Mutating a minibinder against a nuclear transport factor 2 family protein

The target, a nuclear transport factor 2 family protein from Cupriavidus: MNRRNVLVLAATSVAGLHAAGASAQQSSGIEAIKAANQAFYAALSARDTKAMVALWANKPYVVNIGPRSKTVAVGYADAVSGYWPAAFDAFSEMAVSPASIDQVQTDGKLAWVIGTESAVLQPRAGGEALKFETFFTNIFEKNGSRWLLVSHHAQVIPK

The starting binder, 69 residues long: MRVVIVKFRGRPIANVYIPDDGDPPVVSYFYDGRFKAERVRDLREFFRELARRYGVDEIDDDLTLEVID

Predicted starting complex, target first:
């Protein structure tokens, strides 16, 4: 993987443009994205590996940044098929659901859902449940008729 | 699609999603106490504003990029 400290600085922008906030999506498109987002939290809370891995694009660029992680899991194996079974094995309960939805947007090819999550995780090893809230960003890519995850990023909200 | 993870002192602070077909990138970032995401026309201005917010003169000091393609 190549890193470039100035790779994207050649582009020019118009300050104050809110193109990403403008929505041309139809209501059926937005409902499909909401359904894909709900399926993610359902699979997560059920700790259902088969359901969860099926929700993600099998692409080398998928990323997963957990709420307590300082590192980025990259690629389907590390971010998805290896990531979620390990997480589900570590906890006997994962009650995670959106607490608020701040944005749901799409241009027909990519979509994003932004908001907050409420989480209660019971470590399988025992001890007290972990209870916290996070900011989240979920990015989806259209694959045929389905919206598949390409990025999940969560960050603990400080108390 | 190409993805760029922007890190401040090793922590992810912004994610950039660059479509292969020339559509404007989507950036997601933390600002003003919440996550935000939007299309941007000029990534140079986005990175410049991000660097200014984090008090960084040059990207290779405390603000680094991880390119995923």
């Amino acid at each position: 993987m190549n890193r470039r400290n100035v790779l994207v600085l050649a582009a020019t922008s118009v300050a104050g443009l809110h193109a990403a906030g403008a929505s041309a999506q139809q209501s059926s498109g937005i409902e499909a994205i909401k359904a894909a987002n709900q399926a993610f939290y359902a699979a997560l809370s059920a700790r259902d590996t088969k359901a969860m891995v099926a929700l993600w694009a099998n692409k080398p660029y998928v990323v997963n940044i957990g709420p307590r992680s300082k590192t980025v899991a990259v690629g389907y194996a590390d971010a998805v098929s290896g990531y979620w079974p390990a997480a589900f094995d570590a906890f006997s309960e994962m009650a995670v659901s959106p607490a608020s939805i701040d944005q749901v947007q799409t241009d027909g090819k990519l979509a994003w859902v932004i908001g907050t999550e409420s989480a209660v995780l019971q470590p399988r090893a025992g001890g007290e449940a972990l209870k916290f809230e996070t900011f989240f960003t979920n990015i989806f890519e259209k694959n045929g008729s389905r919206w598949l995850l390409v990025s999940h990023h969560a960050q603990v909200i400080p108390k | 699609m190409r993805v760029v993870i922007v890190k401040f002192r090793g922590r992810p602070i912004a994610n950039v999603y660059i479509p292969d077909d020339g559509d404007p990138p989507v950036v997601s970032y933390f600002y003003d106490g919440r996550f935000k995401a939007e299309r941007v026309r000029d990534l140079r201005e986005f990175f410049r504003e991000l660097a200014r917010r984090y008090g960084v003169d040059e990207i290779d000091d405390d603000l680094t990029l991880e390119v995923i393609d």

The site lies mostly on the target's β-strands, where hydrophobic Ile65, Leu110, Trp112, Ile114, Phe135 and Ile139 mingle with polar Asp102, Gln103, Thr137, Ser151, His153 and Gln155. Loops contribute Tyr61, Val72 and Ile157, along with charged Lys70, Asp107 and Lys109. The binder meets this surface with its own strands and loops.

Every structure and outcome here is a computed prediction, not a laboratory measurement. Each mutant is made from the working design, initially the starting binder, and replaces it only if predicted to bind better.

Pro19Tyr changes a binder loop residue that grazes the target's Leu110. The predicted outcome is a large loss of binding. The mutant has no reliable placement on the target, perhaps because the loop needs the backbone restraint of proline or cannot accommodate an aromatic ring.

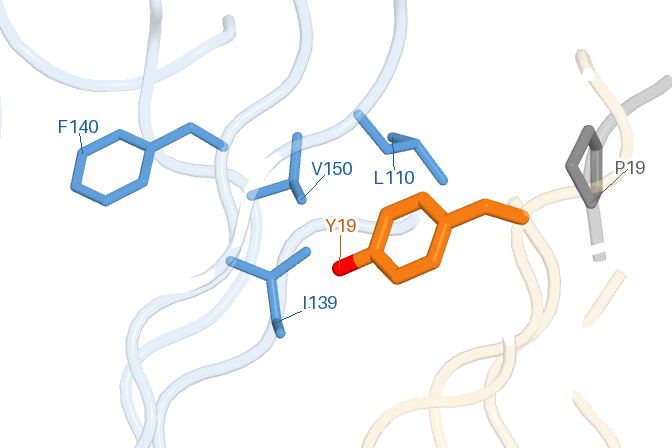
Pro19Tyr laid onto the working design's pose, with the old side chain gray, the new one orange, and target residues including Leu110 and Ile139 blue. Only one of the repeated predictions is pictured each time, with dashes for its possible hydrogen bonds; the text follows the consensus of the predictions, so the two can differ.

Lys36Asn alters the binder's fourth strand, where lysine lightly touches the target's Gln103 and Ile114. Predicted binding worsens. Asparagine forms a hydrogen bond to Gln103, but the binder shifts, and despite some new packing it loses the hydrogen bonds from its Ala37 backbone to Gln103 and from its Asn15 to the target's His153. The new bond apparently does not repay those it displaces.

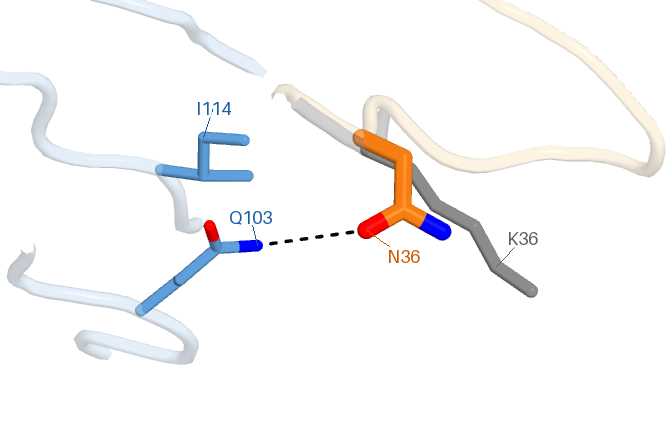
Lys36Asn with the target's Gln103 and Ile114.

Arg44Gln removes a positive charge from the binder's helix, at a position with no persistent target contact. Modeling suggests that the binder retains about the same affinity. Glutamine makes no steady contact either, so this charge seems dispensable.

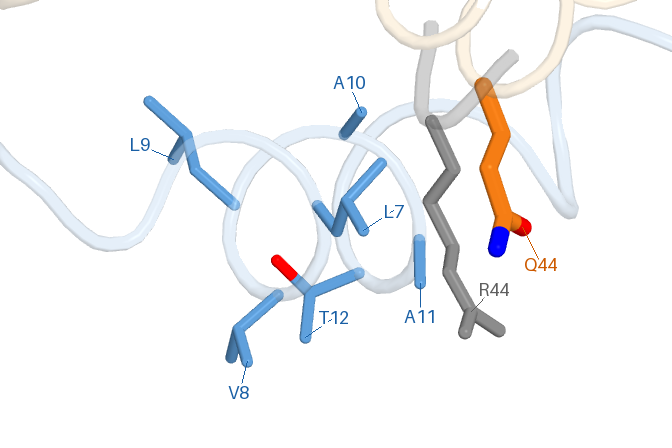
Arg44Gln with target residues Leu7 through Thr12.

Lys7Val puts a short, branched side chain in the binder's first strand, where lysine just brushes the target's Val72. This amounts to a major downgrade in predicted binding. Valine has no lasting contact with the target. The reach or charge of lysine may matter, although so faint a contact hardly explains the size of the loss.

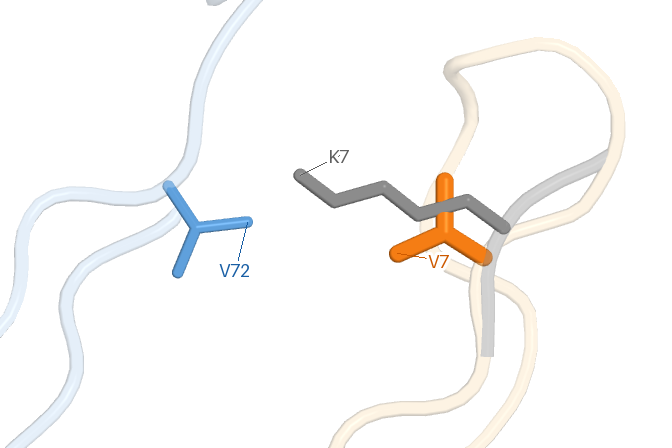
Lys7Val with the target's Val72.

Asp42Ser changes a binder loop residue that has no regular partner on the target. Its effect is to reduce predicted binding. Serine also lacks a partner, so the interface offers no explanation. Aspartate often stabilizes the start of a helix, and it might do so here.

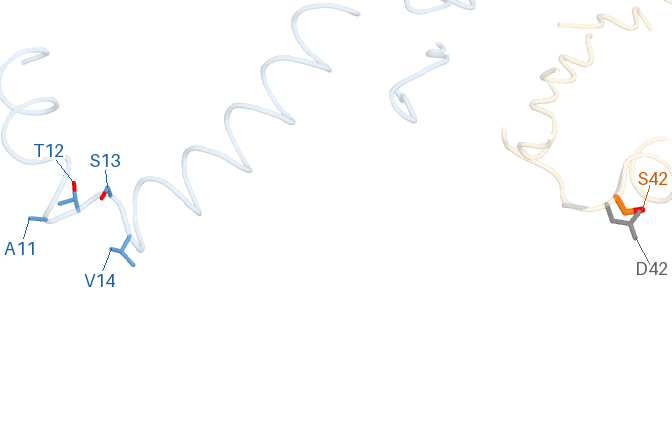
Asp42Ser with target residues Ala11 through Val14.

Arg44Glu reverses the charge at the helix position where arginine makes no steady contact. The computed outcome is essentially no change in binding. Glutamate does not engage the target either. With positive, neutral and negative side chains faring alike, charge here appears to matter little.

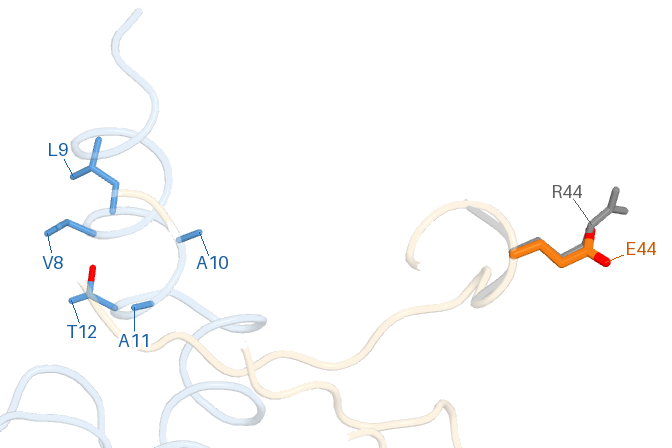
Arg44Glu with target residues Val8 through Thr12.

Arg11Ala truncates a side chain in the binder's second strand that has no consistent target contact. Predicted binding worsens sharply. Alanine gains no contact, and the binder's Val3 stops packing against the target's Tyr61. This suggests an indirect effect on the binder's shape or seating, though the contacts leave the cause unclear.

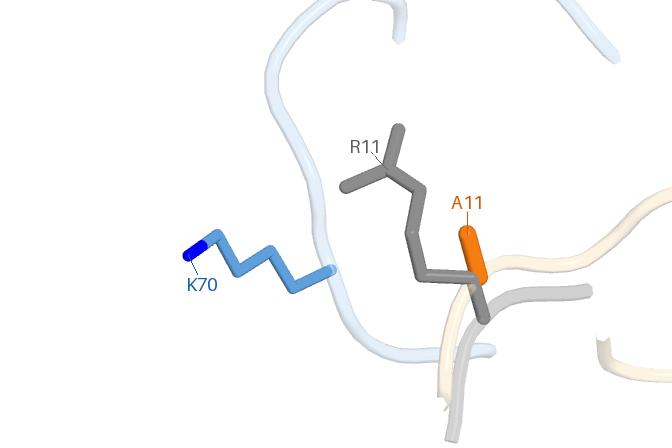
Arg11Ala with the target's Lys70.

Pro19Leu places an aliphatic side chain in the binder loop where proline skims the target's Leu110. Modeling suggests that the binder loses much of its affinity. As with tyrosine, no dependable pose emerges. Both replacements are larger than proline and free the backbone, so crowding or a change in loop shape could account for both results.

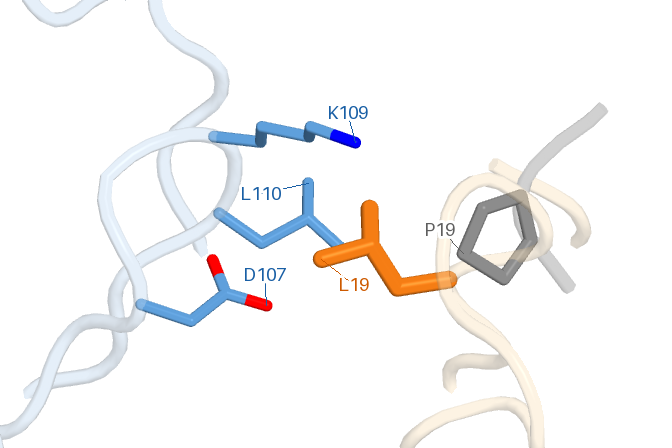
Pro19Leu laid onto the working design's pose, with the target's Asp107, Lys109 and Leu110.

Asp23Lys reverses a charge in a binder loop. The aspartate forms a salt bridge with the target's Lys109 but also sits near the like-charged Asp107. The swap is a severe downgrade in computed binding. Lysine packs against Asp107 and hydrogen bonds to its backbone, yet the salt bridge disappears, as does the bond between binder Asn15 and target His153. Pairing with Lys109 is probably worth more than relieving the repulsion from Asp107.

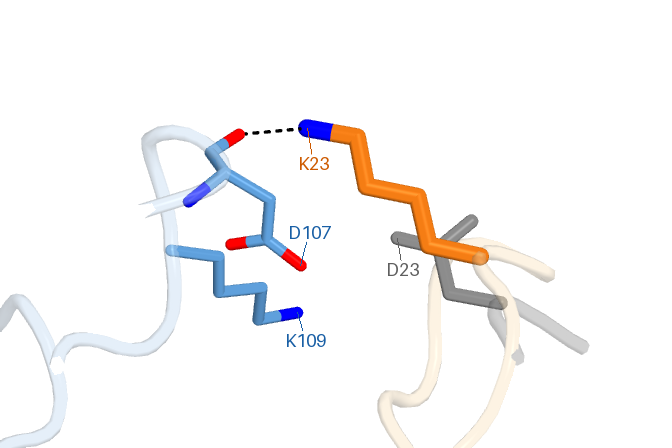
Asp23Lys with the target's Asp107 and Lys109.

Ile18Leu exchanges one isomer for another in the binder's second strand, where isoleucine has no sustained target contact. It greatly reduces predicted binding. Leucine makes no such contact either, leaving the result unexplained at the interface. The β-branched isoleucine favors strands and may better support the binder's own fold.

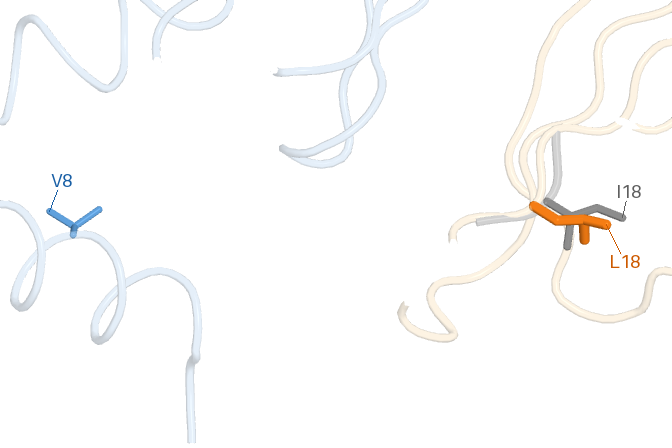
Ile18Leu with the target's Val8.

Arg11Gln returns to the second-strand arginine, which has no steady partner, with a neutral but fairly long side chain. The predicted outcome is little or no change in binding. Glutamine and the neighboring Pro12 both come to pack against the target's Lys70. Since glutamine is tolerated and alanine is not, length or polarity seems more important here than charge.

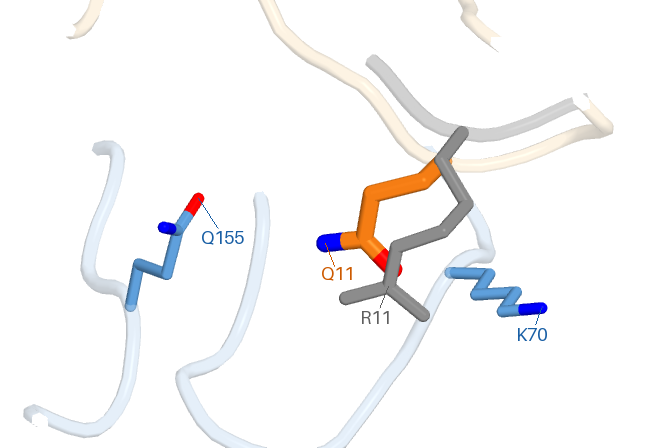
Arg11Gln with the target's Lys70 and Gln155.

Met1Val shortens the binder's first residue, which packs against the target's Tyr61 and Leu110. Predicted binding deteriorates badly. The mutant cannot be placed on the target with confidence. Long, flexible methionine can lie against both hydrophobic side chains, whereas valine is probably too short to do so.

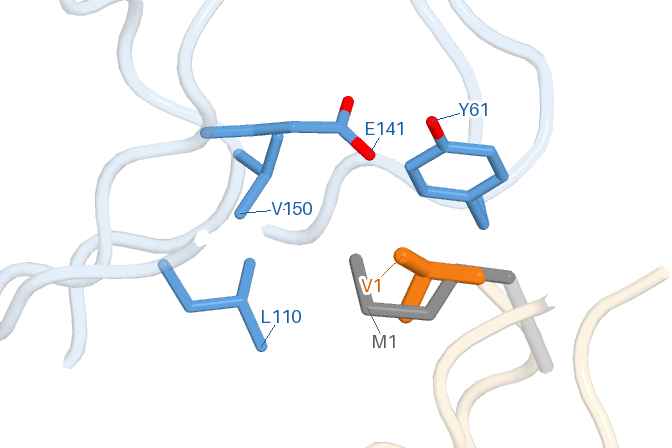
Met1Val laid onto the working design's pose, with target residues including Tyr61 and Leu110.

Phe30Pro replaces an aromatic residue in the binder's third strand that rests on the target's Phe135. Modeling suggests that the binder gains affinity, and this mutant becomes the working design. Proline itself makes no steady contact, but the pose shifts. Binder Ile5 now packs on target Ile65, while binder Pro12 packs on target Lys70 and forms a backbone hydrogen bond to Gln155. Removing the bulky ring, or stiffening the backbone, may let the rest of the binder settle more favorably.

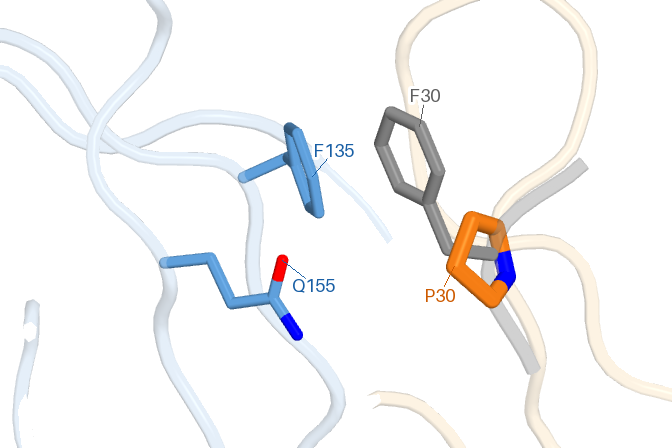
Phe30Pro with the target's Phe135 and Gln155.

Phe35Leu, made with Pro30 in place, trims a fourth-strand residue that packs against the target's Ile114, Phe135, Phe136, Thr137, His153 and Gln155. This is an upgrade in predicted binding, and Phe30Pro + Phe35Leu becomes the working design. Leucine gives up Thr137 and His153, keeps the other partners and adds Ile157.

Elsewhere, binder Lys7 gains a hydrogen bond to the backbone of target Lys70, binder Asn15 packs on His153, and the backbone bond to Gln155 passes from binder Pro12 to Ile13. Pro12 also leaves the target's Val72, and Asn15 loses a bond to Ser151. The smaller side chain plausibly fills the hydrophobic patch while leaving its neighbors room to fit.

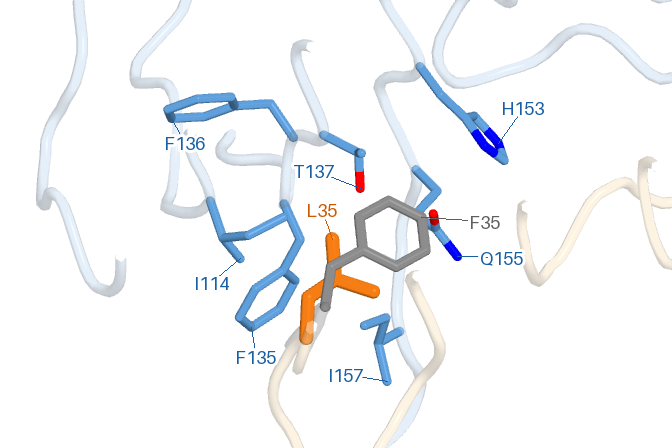
Phe35Leu with target residues including Ile114, Phe135, Phe136, Gln155 and Ile157.

Ser28Val changes a residue in the binder's third strand that both packs against and hydrogen bonds to the target's Thr137. It cuts predicted binding drastically. No convincing pose remains. Valine adds bulk and has no hydroxyl group, so it likely crowds the threonine while depriving it of a polar partner.

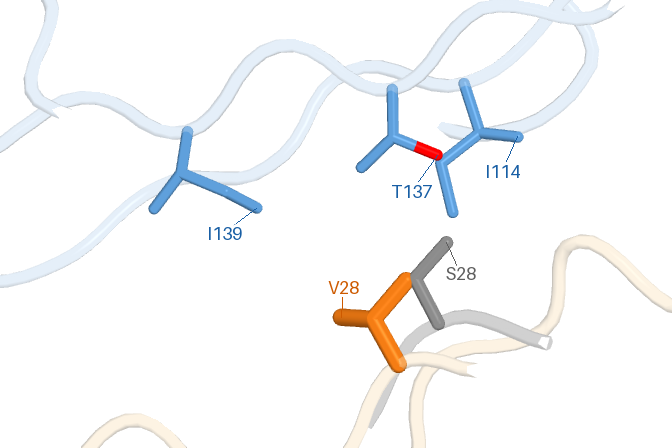
Ser28Val with the target's Ile114, Thr137 and Ile139.

Tyr17Leu removes a ring from the binder's second strand that packs on the target's Ile139 and Ser151 and hydrogen bonds to the latter. The modeled outcome is a large loss of binding. Leucine keeps only Ile139, and the pose shifts. Binder Asn15 takes up a bond to Ser151, but the bonds from binder Lys7 and Ile13 are lost, as is the packing of Ile5 on target Ile65. Tyrosine probably fixes the strand's position by combining a broad nonpolar face with a hydroxyl group.

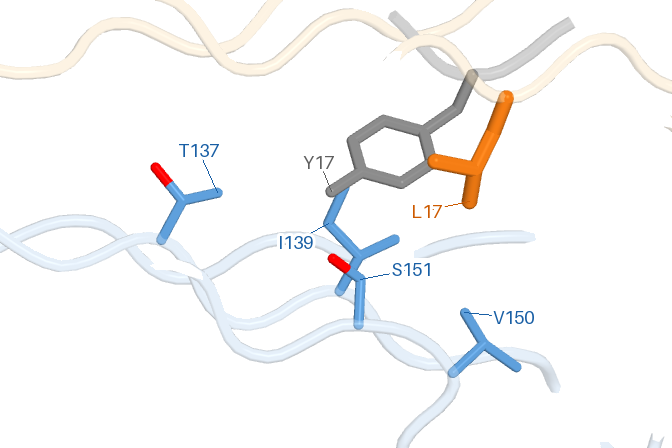
Tyr17Leu with the target's Thr137, Ile139, Val150 and Ser151.

Glu38Asp shortens an acidic side chain in the binder's fourth strand that has no stable target contact. Predicted binding falls steeply. The mutant finds no trustworthy pose, which the side chain's contacts cannot explain. Aspartate is a poorer strand former and may disturb the flanking Ala37 and Arg39, which engage the target's Gln103 and Asp107, respectively.

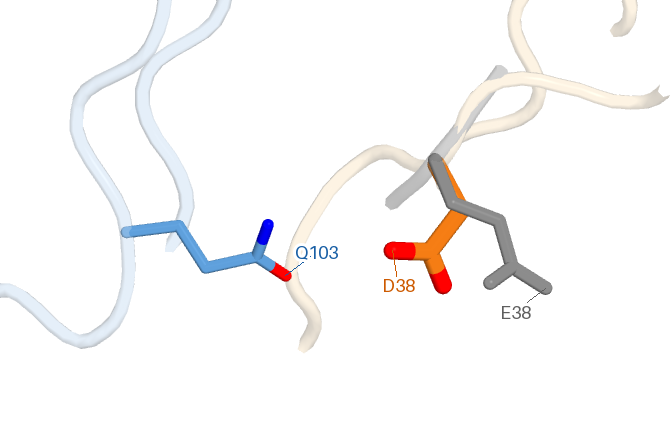
Glu38Asp laid onto the working design's pose, with the target's Gln103.

Arg34Lys keeps the positive charge of a fourth-strand binder residue that forms a salt bridge with the target's Asp102 and packs on Phe135. Modeling suggests that affinity stays about the same, so arginine remains. Lysine preserves the packing without the salt bridge, implying that this ion pair contributes little.

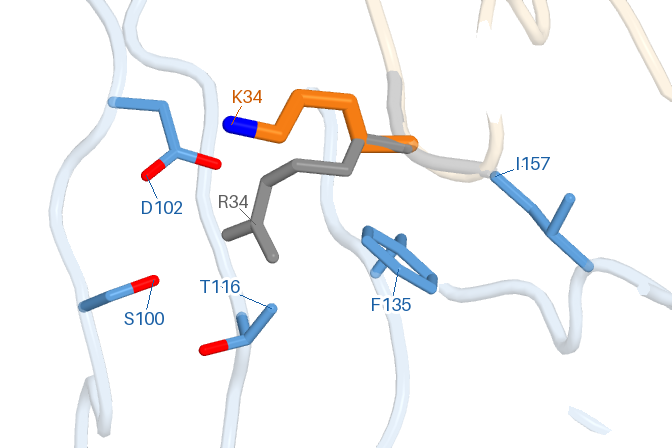
Arg34Lys with target residues including Asp102 and Phe135.

The best design overall is Phe30Pro + Phe35Leu. It has a confidently modeled interface and is predicted to bind far better than the starting binder.

Its sequence: MRVVIVKFRGRPIANVYIPDDGDPPVVSYPYDGRLKAERVRDLREFFRELARRYGVDEIDDDLTLEVID

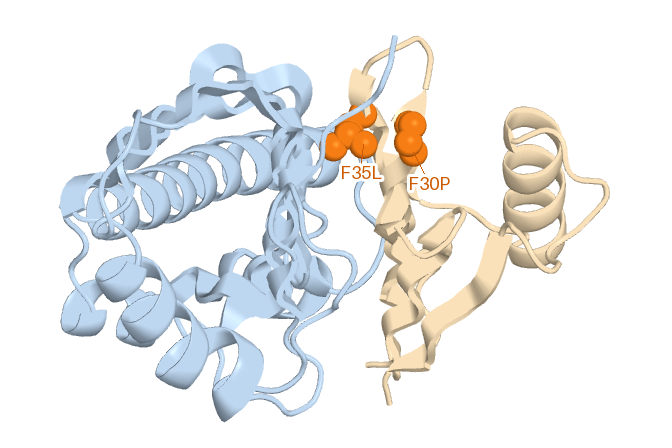
The final complex, with the target pale blue, the binder pale orange, and the changed side chains, Pro30 and Leu35, as orange spheres.

For this target, the predictions favor hydrophobic side chains of the right size, held in place by polar contacts. Binder position 1 suits a long nonpolar residue against the target's Tyr61 and Leu110. Near the target's Phe135 and Ile157, proline at 30 and leucine at 35 are preferred to phenylalanines. Position 17 favors tyrosine against Ile139 and Ser151, position 28 a small hydroxyl-bearing residue for Thr137, and position 23 an acid facing Lys109. Binder Val26 and Ala37 cover the target's Trp112, and Asn15 bonds to His153, though none of these was varied.

The predictions also favor keeping the binder's Lys7, Ile18, Pro19, Lys36, Glu38 and Asp42, and a long polar residue at 11, even though their direct contacts are modest. Position 44 tolerates either charge, and position 34 accepts lysine. The changes to avoid are those that remove a hydroxyl partner for the target's Thr137 or Ser151, put a positive charge opposite Lys109, or risk distorting the strands and loops that position the interface.